Interviewer: A helical protein surface mixes greasy side chains with polar groups, and a binder must cover the first without stranding the second. Here that surface belongs to a Fes1 domain-containing nucleotide exchange factor from Rhizopus, and the binder is a nanobody, numbered sequentially rather than by an antibody scheme.

The target sequence is MSAIIDSLRQKLETIPEINSADIVESVACLKELSGQAHLVDQGKWNELASACKYLADAARTVPVRTPLGEANIIRDLATLLQRVPYQQTNFQIQALRVLGNLCFDNEGVLLERWTGC

The starting nanobody is QVQLVESGGGSVQAGGSLRLSCAASGKTSSILLAGWFRQAPGKEREGVAALVPLIGVTYYADSVKGRFTVSLDNAKNTVYLQMNSLKPEDTALYYCAAIRRVDDGGILSTGYDYWGQGTQVTVSA

Here is the predicted structure of the unmutated complex.
């Protein structure tokens, strides 16, 4: 986790006019909770939804997409989406927004560089 | 730009099985969600099952969990709904639906962009 987060931070610091610290914090939250699924069972879905909302918004900035993909967050999203209760609609929406923004360009063409897509 | 055609509906006695098919054509490569919805007489349309094609994750309404299975055949661009242990309450017009982007609403919400014409399922006691 730390090495992936450090690499992500370094890549994002080269991108102007973004808040790299907030993006890194959101990815760290996603990875911690996806790696310890029992913590999500304790009512952490709102925290995850907020992190995913931030990441989905950040991924509108095209240069942010590759660093996020290289941090392998699609795997984390898939793990969480498999477990999410259907009542957690906000998490579902925000996680799918992240997937859409990372996996498709503006015209809806699948981006082949993401092996999990 | 995406066309959805359902098939496989019909009449069956309670306890029986049916398999619905949804053949997709057109620009299907960007579909984020595909799902099945139903509308019984006098009721609002409701989500039944959905699938995220990119990662293979599935969702089910509580009323059908354990009895219905949604699946995808990528080679045929076809989404299936296997319906087992059917009950008279499952009688409805079943629709296939797809969406490319989720802006609002949950996975089983009725805000999908593309819809088929529906296929009737009738379950007699």
């Amino acid at each position: 986790m730390s090495a992936i987060i450090d690499s992500l931070r370094q890549k994002l610091e080269t991108i102007p006019e973004i808040n790299s610290a907030d993006i890194v914090e959101s990815v760290a939250c996603l990875k911690e909770l996806s790696g310890q699924a029992h913590l999500v069972d304790q009512g952490k879905w709102n925290e995850l939804a907020s992190a995913c909302k931030y990441l989905a918004d950040a991924a509108r900035t095209v240069p942010v997409r590759t660093p996020l993909g290289e941090a392998n967050i699609i795997r984390d999203l898939a793990t969480l989406l498999q477990r999410v209760p259907y009542q957690q609609t906000n998490f579902q929406i925000q996680a799918l927004r992240v997937l859409g923004n990372l996996c498709f360009d503006n015209e809806g063409v699948l981006l082949e560089r993401w092996t999990g897509c | 730009q995406v066309q959805l055609v359902e098939s496989g509906g019909g009449s069956v006695q309670a306890g029986g099985s049916l398999r619905l098919s949804c053949a997709a054509s057109g620009k299907t490569s960007s579909i984020l969600l595909a799902g099945w919805f139903r509308q019984a007489p006098g009721k609002e349309r409701e989500g039944v099952a959905a699938l995220v094609p990119l990662i293979g994750v599935t969702y089910y309404a509580d009323s059908v969990k354990g009895r219905f299975t949604v699946s995808l055949d990528n080679a045929k661009n076809t989404v299936y709904l296997q319906m087992n242990s059917l009950k008279p309450e499952d009688t409805a017009l079943y629709y296939c639906a797809a969406i490319r982007r989720v802006d609002d609403g949950g996975i089983l919400s009725t805000g999908y962009d593309y819809w088929g014409q529906g296929t009737q399922v009738t379950v007699s006691a």

How do they meet?

Designer: All structures and outcomes here are computed, not measured. I'll mark target residues as such; the rest are the nanobody's. Leu32, Leu33, Val52 and Val102 gather around target Leu96. Tyr59 hydrogen-bonds to the backbone of target Leu81, and Arg101 to target Asn101 and Asp105. This design is the current lead until another beats it.

Interviewer: What does Leu32Tyr do in CDR1?

Designer: It is predicted to be severely damaging. Leucine rests against target Leu96, whereas tyrosine yields no reliable pose. The larger, polar-tipped ring may not fit this hydrophobic spot.

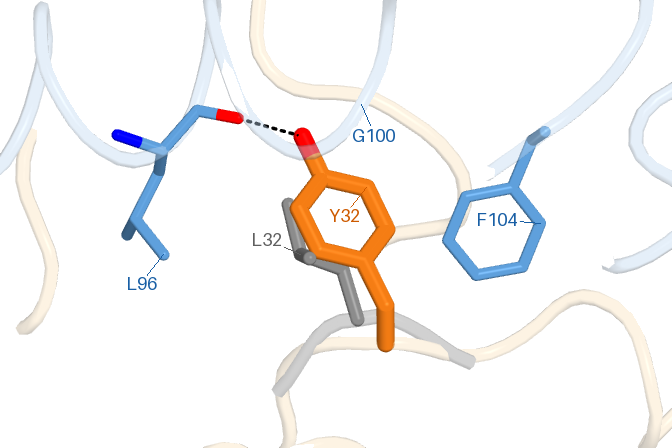
Leu32Tyr near target Leu96, Gly100 and Phe104, with the old side chain gray, the new one orange and target residues blue. Each close-up shows one of several predicted models, with close polar atoms joined by dashes; some don't hold up in repeat predictions, and the text doesn't count them.

Interviewer: And Ser29Thr, Leu33Ile and Leu54His together?

Designer: Predicted affinity decreases sharply, and the pose is uncertain. In the lead, Ser29 grazes target Phe104, Leu33 touches target Leu96, and Leu54 lies against target Cys103, Phe104 and Cys117. Polar histidine might suit that patch poorly, but the three substitutions can't be separated.

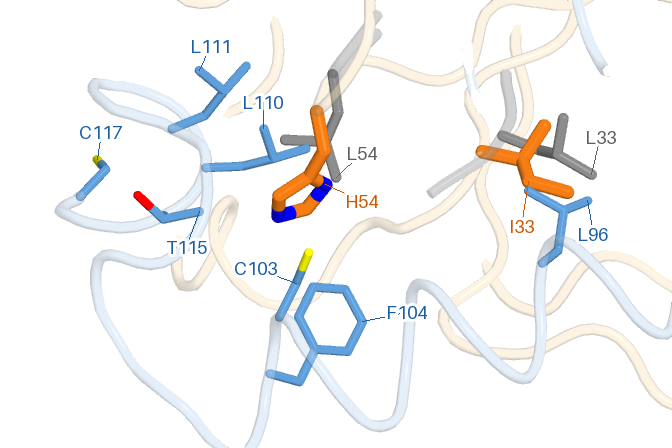
Leu54His and Leu33Ile among target residues including Leu96, Cys103, Phe104 and Cys117.

Interviewer: What about Tyr59Lys with Arg101Gly?

Designer: The pair is predicted to destabilize the complex greatly. Lys59 bonds to the backbone of target Gln82 and Val84 instead of Leu81. Glycine gives up both of Arg101's polar partners, a plausible cost, and the pose shifts.

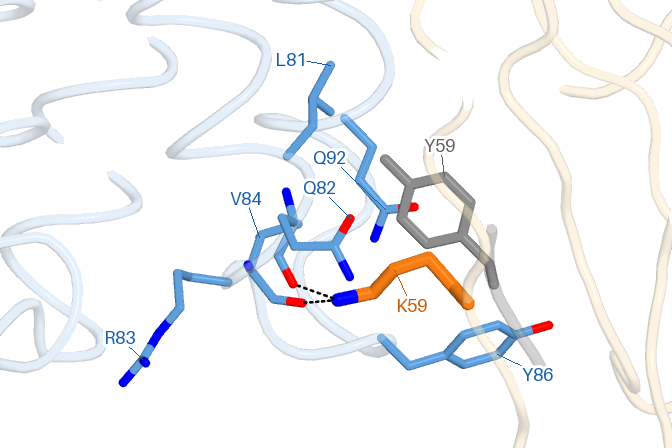
Tyr59Lys beside target Leu81, Gln82 and Val84.

Interviewer: How does Gly111Asn fare in CDR3?

Designer: It is predicted to be tolerated, without gain, so the lead stays. Neither residue holds a lasting contact with the target, although the pose moves.

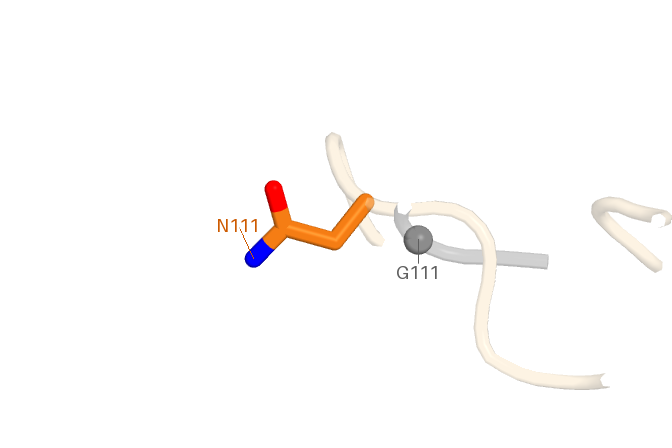
Gly111Asn, with no target residue close enough to draw.

Interviewer: What if Tyr59Lys comes with Ile99Ala?

Designer: Computed binding goes up, making this the current lead. Where tyrosine bonded only to target Leu81, lysine reaches the backbone of target Leu81, Gln82 and Val84. Its charged amine likely suits the carbonyl oxygens there. Position 99 has no regular contact either way, but could contribute indirectly. The result also points to Arg101Gly as the earlier liability.

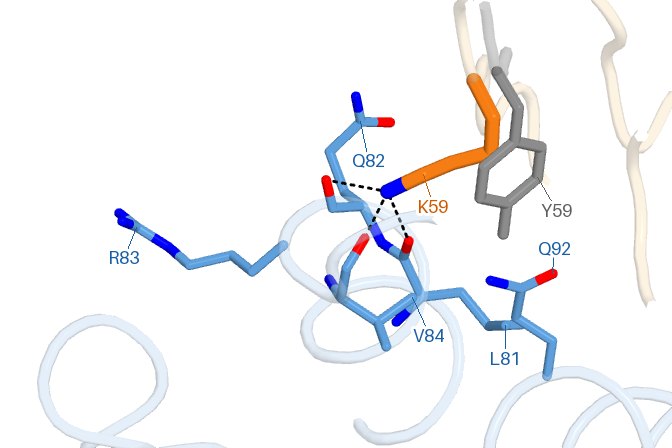
Tyr59Lys with target Leu81, Gln82, Arg83, Val84 and Gln92.

Interviewer: What comes of Ser29Leu, Asp104Tyr and Gly105Glu?

Designer: They are predicted to diminish binding greatly. All three positions only brush the target, before and after, but Ser30 loses target Phe104 and Val102 loses target Ile93. Replacing flexible Gly105 might distort CDR3, though the cause is unclear.

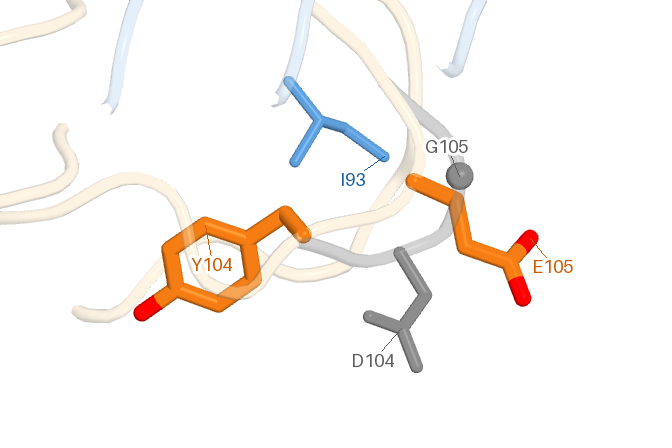
Asp104Tyr and Gly105Glu near target Ile93.

Interviewer: And Lys59Ser with Gly106Tyr?

Designer: Predicted affinity decreases steeply. Serine, probably too short, makes none of lysine's backbone bonds. Tyr106 presses on target Thr89 and Gln92, which glycine only skimmed, while neighbouring Ile107 loses target Leu96. Either substitution could be costly.

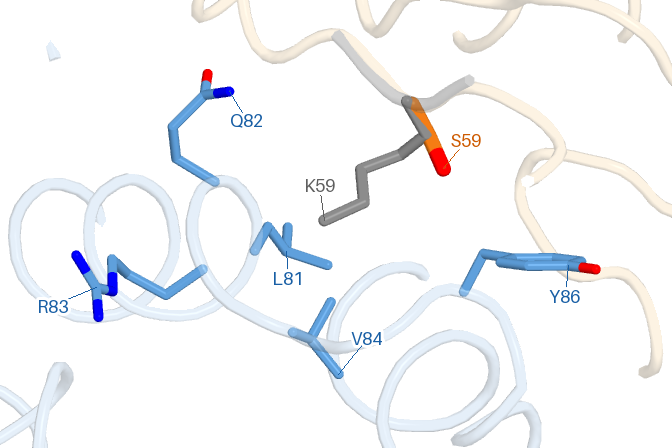
Lys59Ser near target Leu81, Gln82 and Val84.

Interviewer: What does Leu108Phe do?

Designer: It is predicted to be advantageous and joins the current lead. The contacts don't explain why: leucine touches target Tyr86, while phenylalanine has no consistent partner in this model.

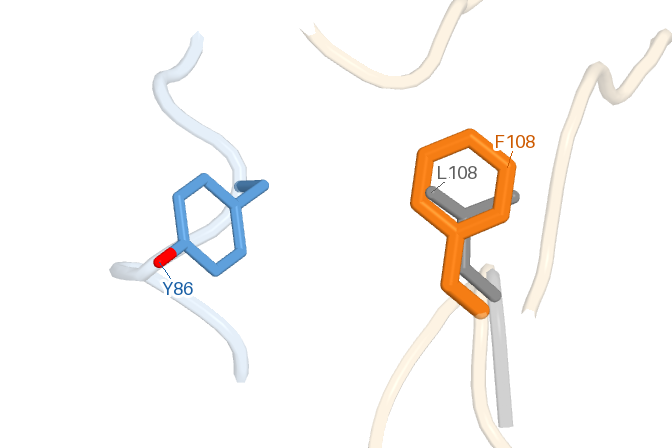
Leu108Phe beside target Tyr86.

Interviewer: What about reverting with Lys59Tyr?

Designer: Computed binding goes down, so lysine stays. Tyrosine keeps the bond to target Leu81 but drops those to target Gln82 and Val84. This lone substitution supports the idea that the backbone here prefers an amine to an aromatic hydroxyl.

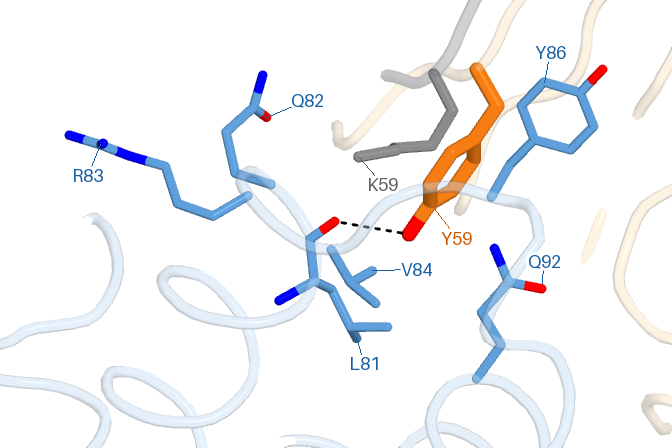
Lys59Tyr near target Leu81, Gln82, Val84 and Tyr86.

Interviewer: How do Asp103Asn, Gly106Ala and Ile107Thr fare?

Designer: Predicted affinity is essentially unchanged, and so is the lead. Positions 103 and 106 remain marginal contacts. Thr107 sits against target Thr89, Gln92 and Ile93, but lacks isoleucine's backbone bond to target Gln92. The pose shifts, taking Leu33 and Val52 off target Leu96 and bringing Arg101 onto target Gly100, so gains may offset losses.

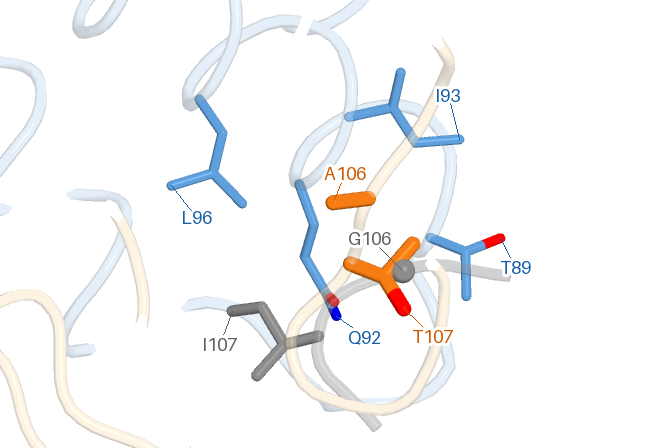
Ile107Thr and Gly106Ala with target Thr89, Gln92, Ile93 and Leu96.

Interviewer: And Val102Tyr, Asp103Tyr and Asp104Asn?

Designer: Together they are predicted to stabilize the complex, and they enter the current lead. Position 102 trades hydrophobic contact with target Ile93 and Leu96 for a hydrogen bond to the backbone of target Asn106. Arg101 gains one to the backbone of target Gly100, despite nearing the like charge of target Arg65. Tyr103 and Asn104 have little or no contact, though two negative charges are gone. No single substitution can take the credit.

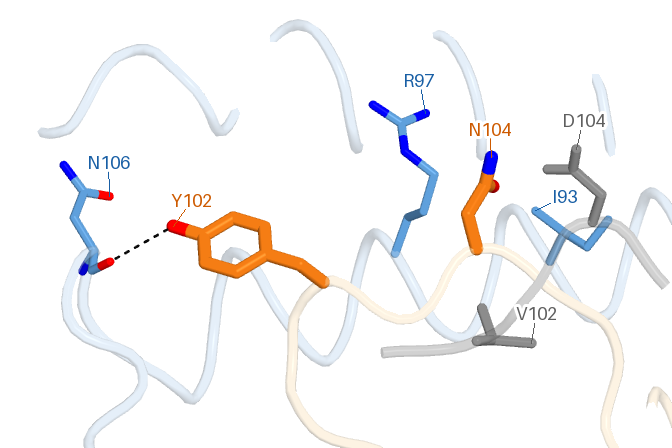
Val102Tyr and Asp104Asn near target Ile93, Arg97 and Asn106, with the old binder laid onto the new pose.

Interviewer: What happens with Asn104Asp, Gly105Pro and Gly111Asn?

Designer: The design is predicted to be strongly damaging. Asp104 moves against target Arg97, Pro105 stays as peripheral as glycine, and position 111 remains clear of the target. Arg101, however, loses a bond to target Asn106. Since Gly111Asn was neutral earlier, I suspect proline's rigidity or the restored charge.

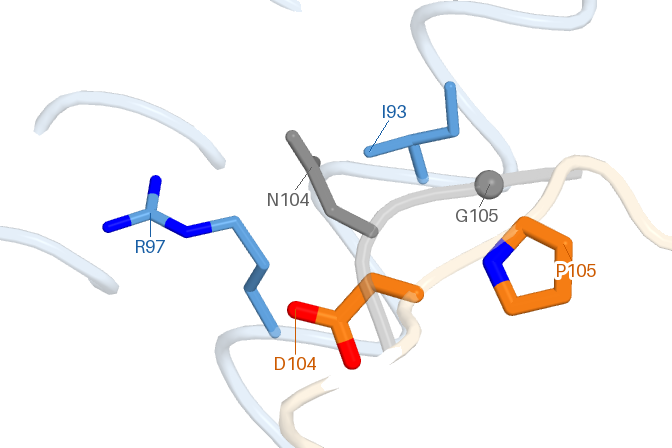
Asn104Asp and Gly105Pro near target Ile93 and Arg97.

Interviewer: What about Ser29Asp, Ser30Gly and Gly106Val?

Designer: They are predicted to diminish binding. Positions 29 and 30 still only graze the target. Valine fills in against target Thr89, Gln92 and Ile93, but Arg101 no longer lies against target Asn101. Bulk at 106 may displace the loop.

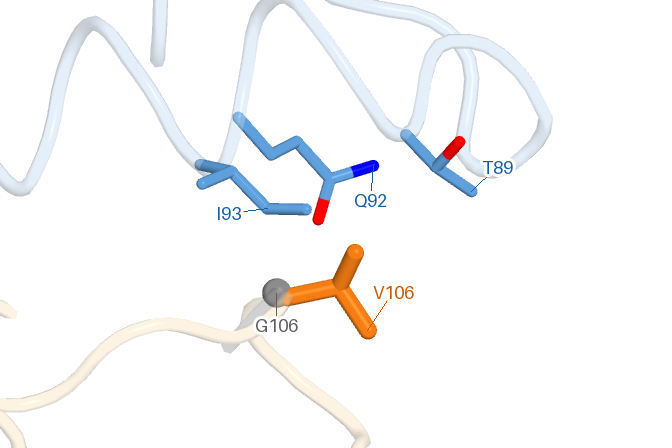
Gly106Val with target Thr89, Gln92 and Ile93.

Interviewer: And Ile55Val in CDR2?

Designer: It is predicted to be tolerated, leaving the lead in place. Both side chains touch target Ala78, so isoleucine's extra carbon seems dispensable.

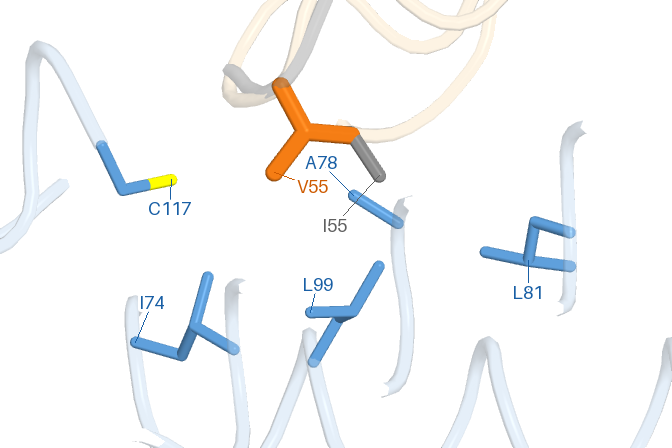
Ile55Val near target Ala78, Leu81 and Leu99.

Interviewer: How about Ser29Gly, Tyr102Phe and Gly106Arg?

Designer: Computed binding goes down. Without the hydroxyl, Phe102 loses the bond to target Asn106, and Arg101 loses that partner too. Arg106 adds contact with target Thr89 and Gln92, while position 29 stays marginal. The missing hydroxyl and the added bulk are both plausible causes.

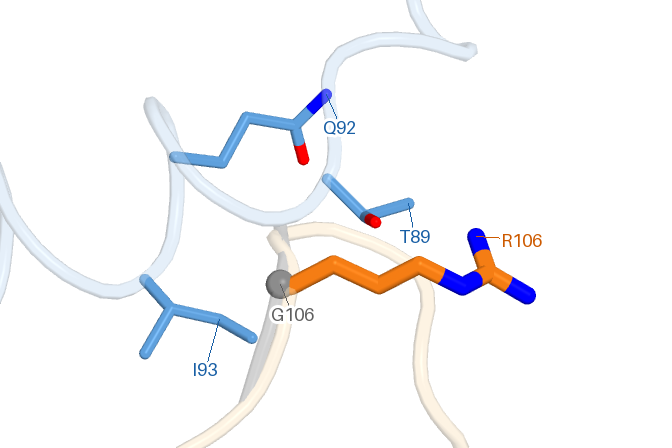
Gly106Arg beside target Thr89, Gln92 and Ile93.

Interviewer: What does Ser29Ile do?

Designer: Predicted affinity holds about level, so it isn't kept. Serine's faint contact with target Phe104 and Leu110 disappears. Ser30 engages both instead, while Phe108 loses a contact it has in the lead, with target Tyr86.

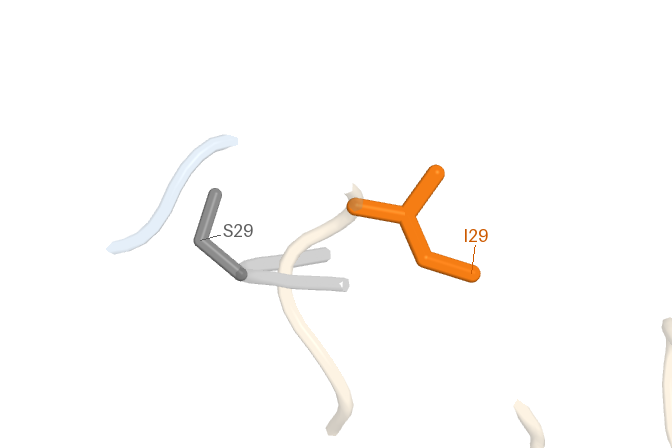
Ser29Ile, with no target residue close enough to draw.

Interviewer: Which design comes out best overall?

Designer: The one carrying Tyr59Lys, Ile99Ala, Val102Tyr, Asp103Tyr, Asp104Asn and Leu108Phe. Its modelled interface is confident, and its predicted binding is far better than the start's.

Its sequence is QVQLVESGGGSVQAGGSLRLSCAASGKTSSILLAGWFRQAPGKEREGVAALVPLIGVTKYADSVKGRFTVSLDNAKNTVYLQMNSLKPEDTALYYCAAARRYYNGGIFSTGYDYWGQGTQVTVSA

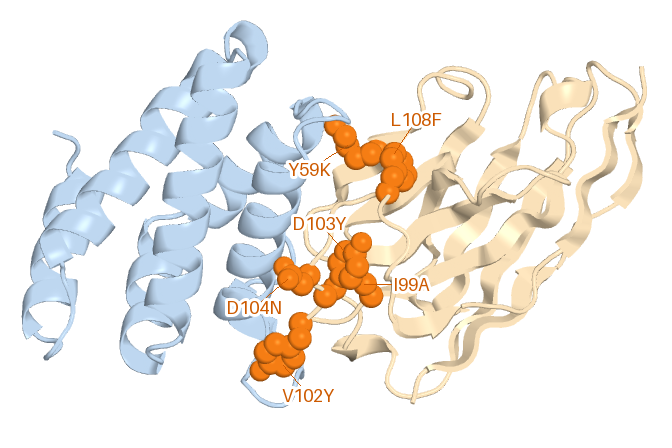
The whole final complex, target pale blue and nanobody pale orange, with side chains that differ from the start as orange spheres.

Interviewer: So what does this target want?

Designer: The predictions favor hydrogen bonds to its backbone on either side of a hydrophobic patch. On one side, Lys59 supplies an amine to target Leu81, Gln82 and Val84. On the other, Arg101 bonds to target Gly100, Phe104 and Asp105, and Tyr102 to target Asn106. Between them, aliphatic side chains fit: Leu32 on target Leu96 and Phe104, Leu54 on target Cys103, and Val57 with isoleucine or valine at 55 on target Ala78. Ile107 meets target Gln92, and phenylalanine is preferred to leucine at 108, near target Tyr86.

The predictions disfavor tyrosine at 32 or 59. Less certainly, since these substitutions came in groups, they argue against removing Arg101, shortening Lys59, putting histidine at 54, replacing Gly105 or going larger than alanine at 106.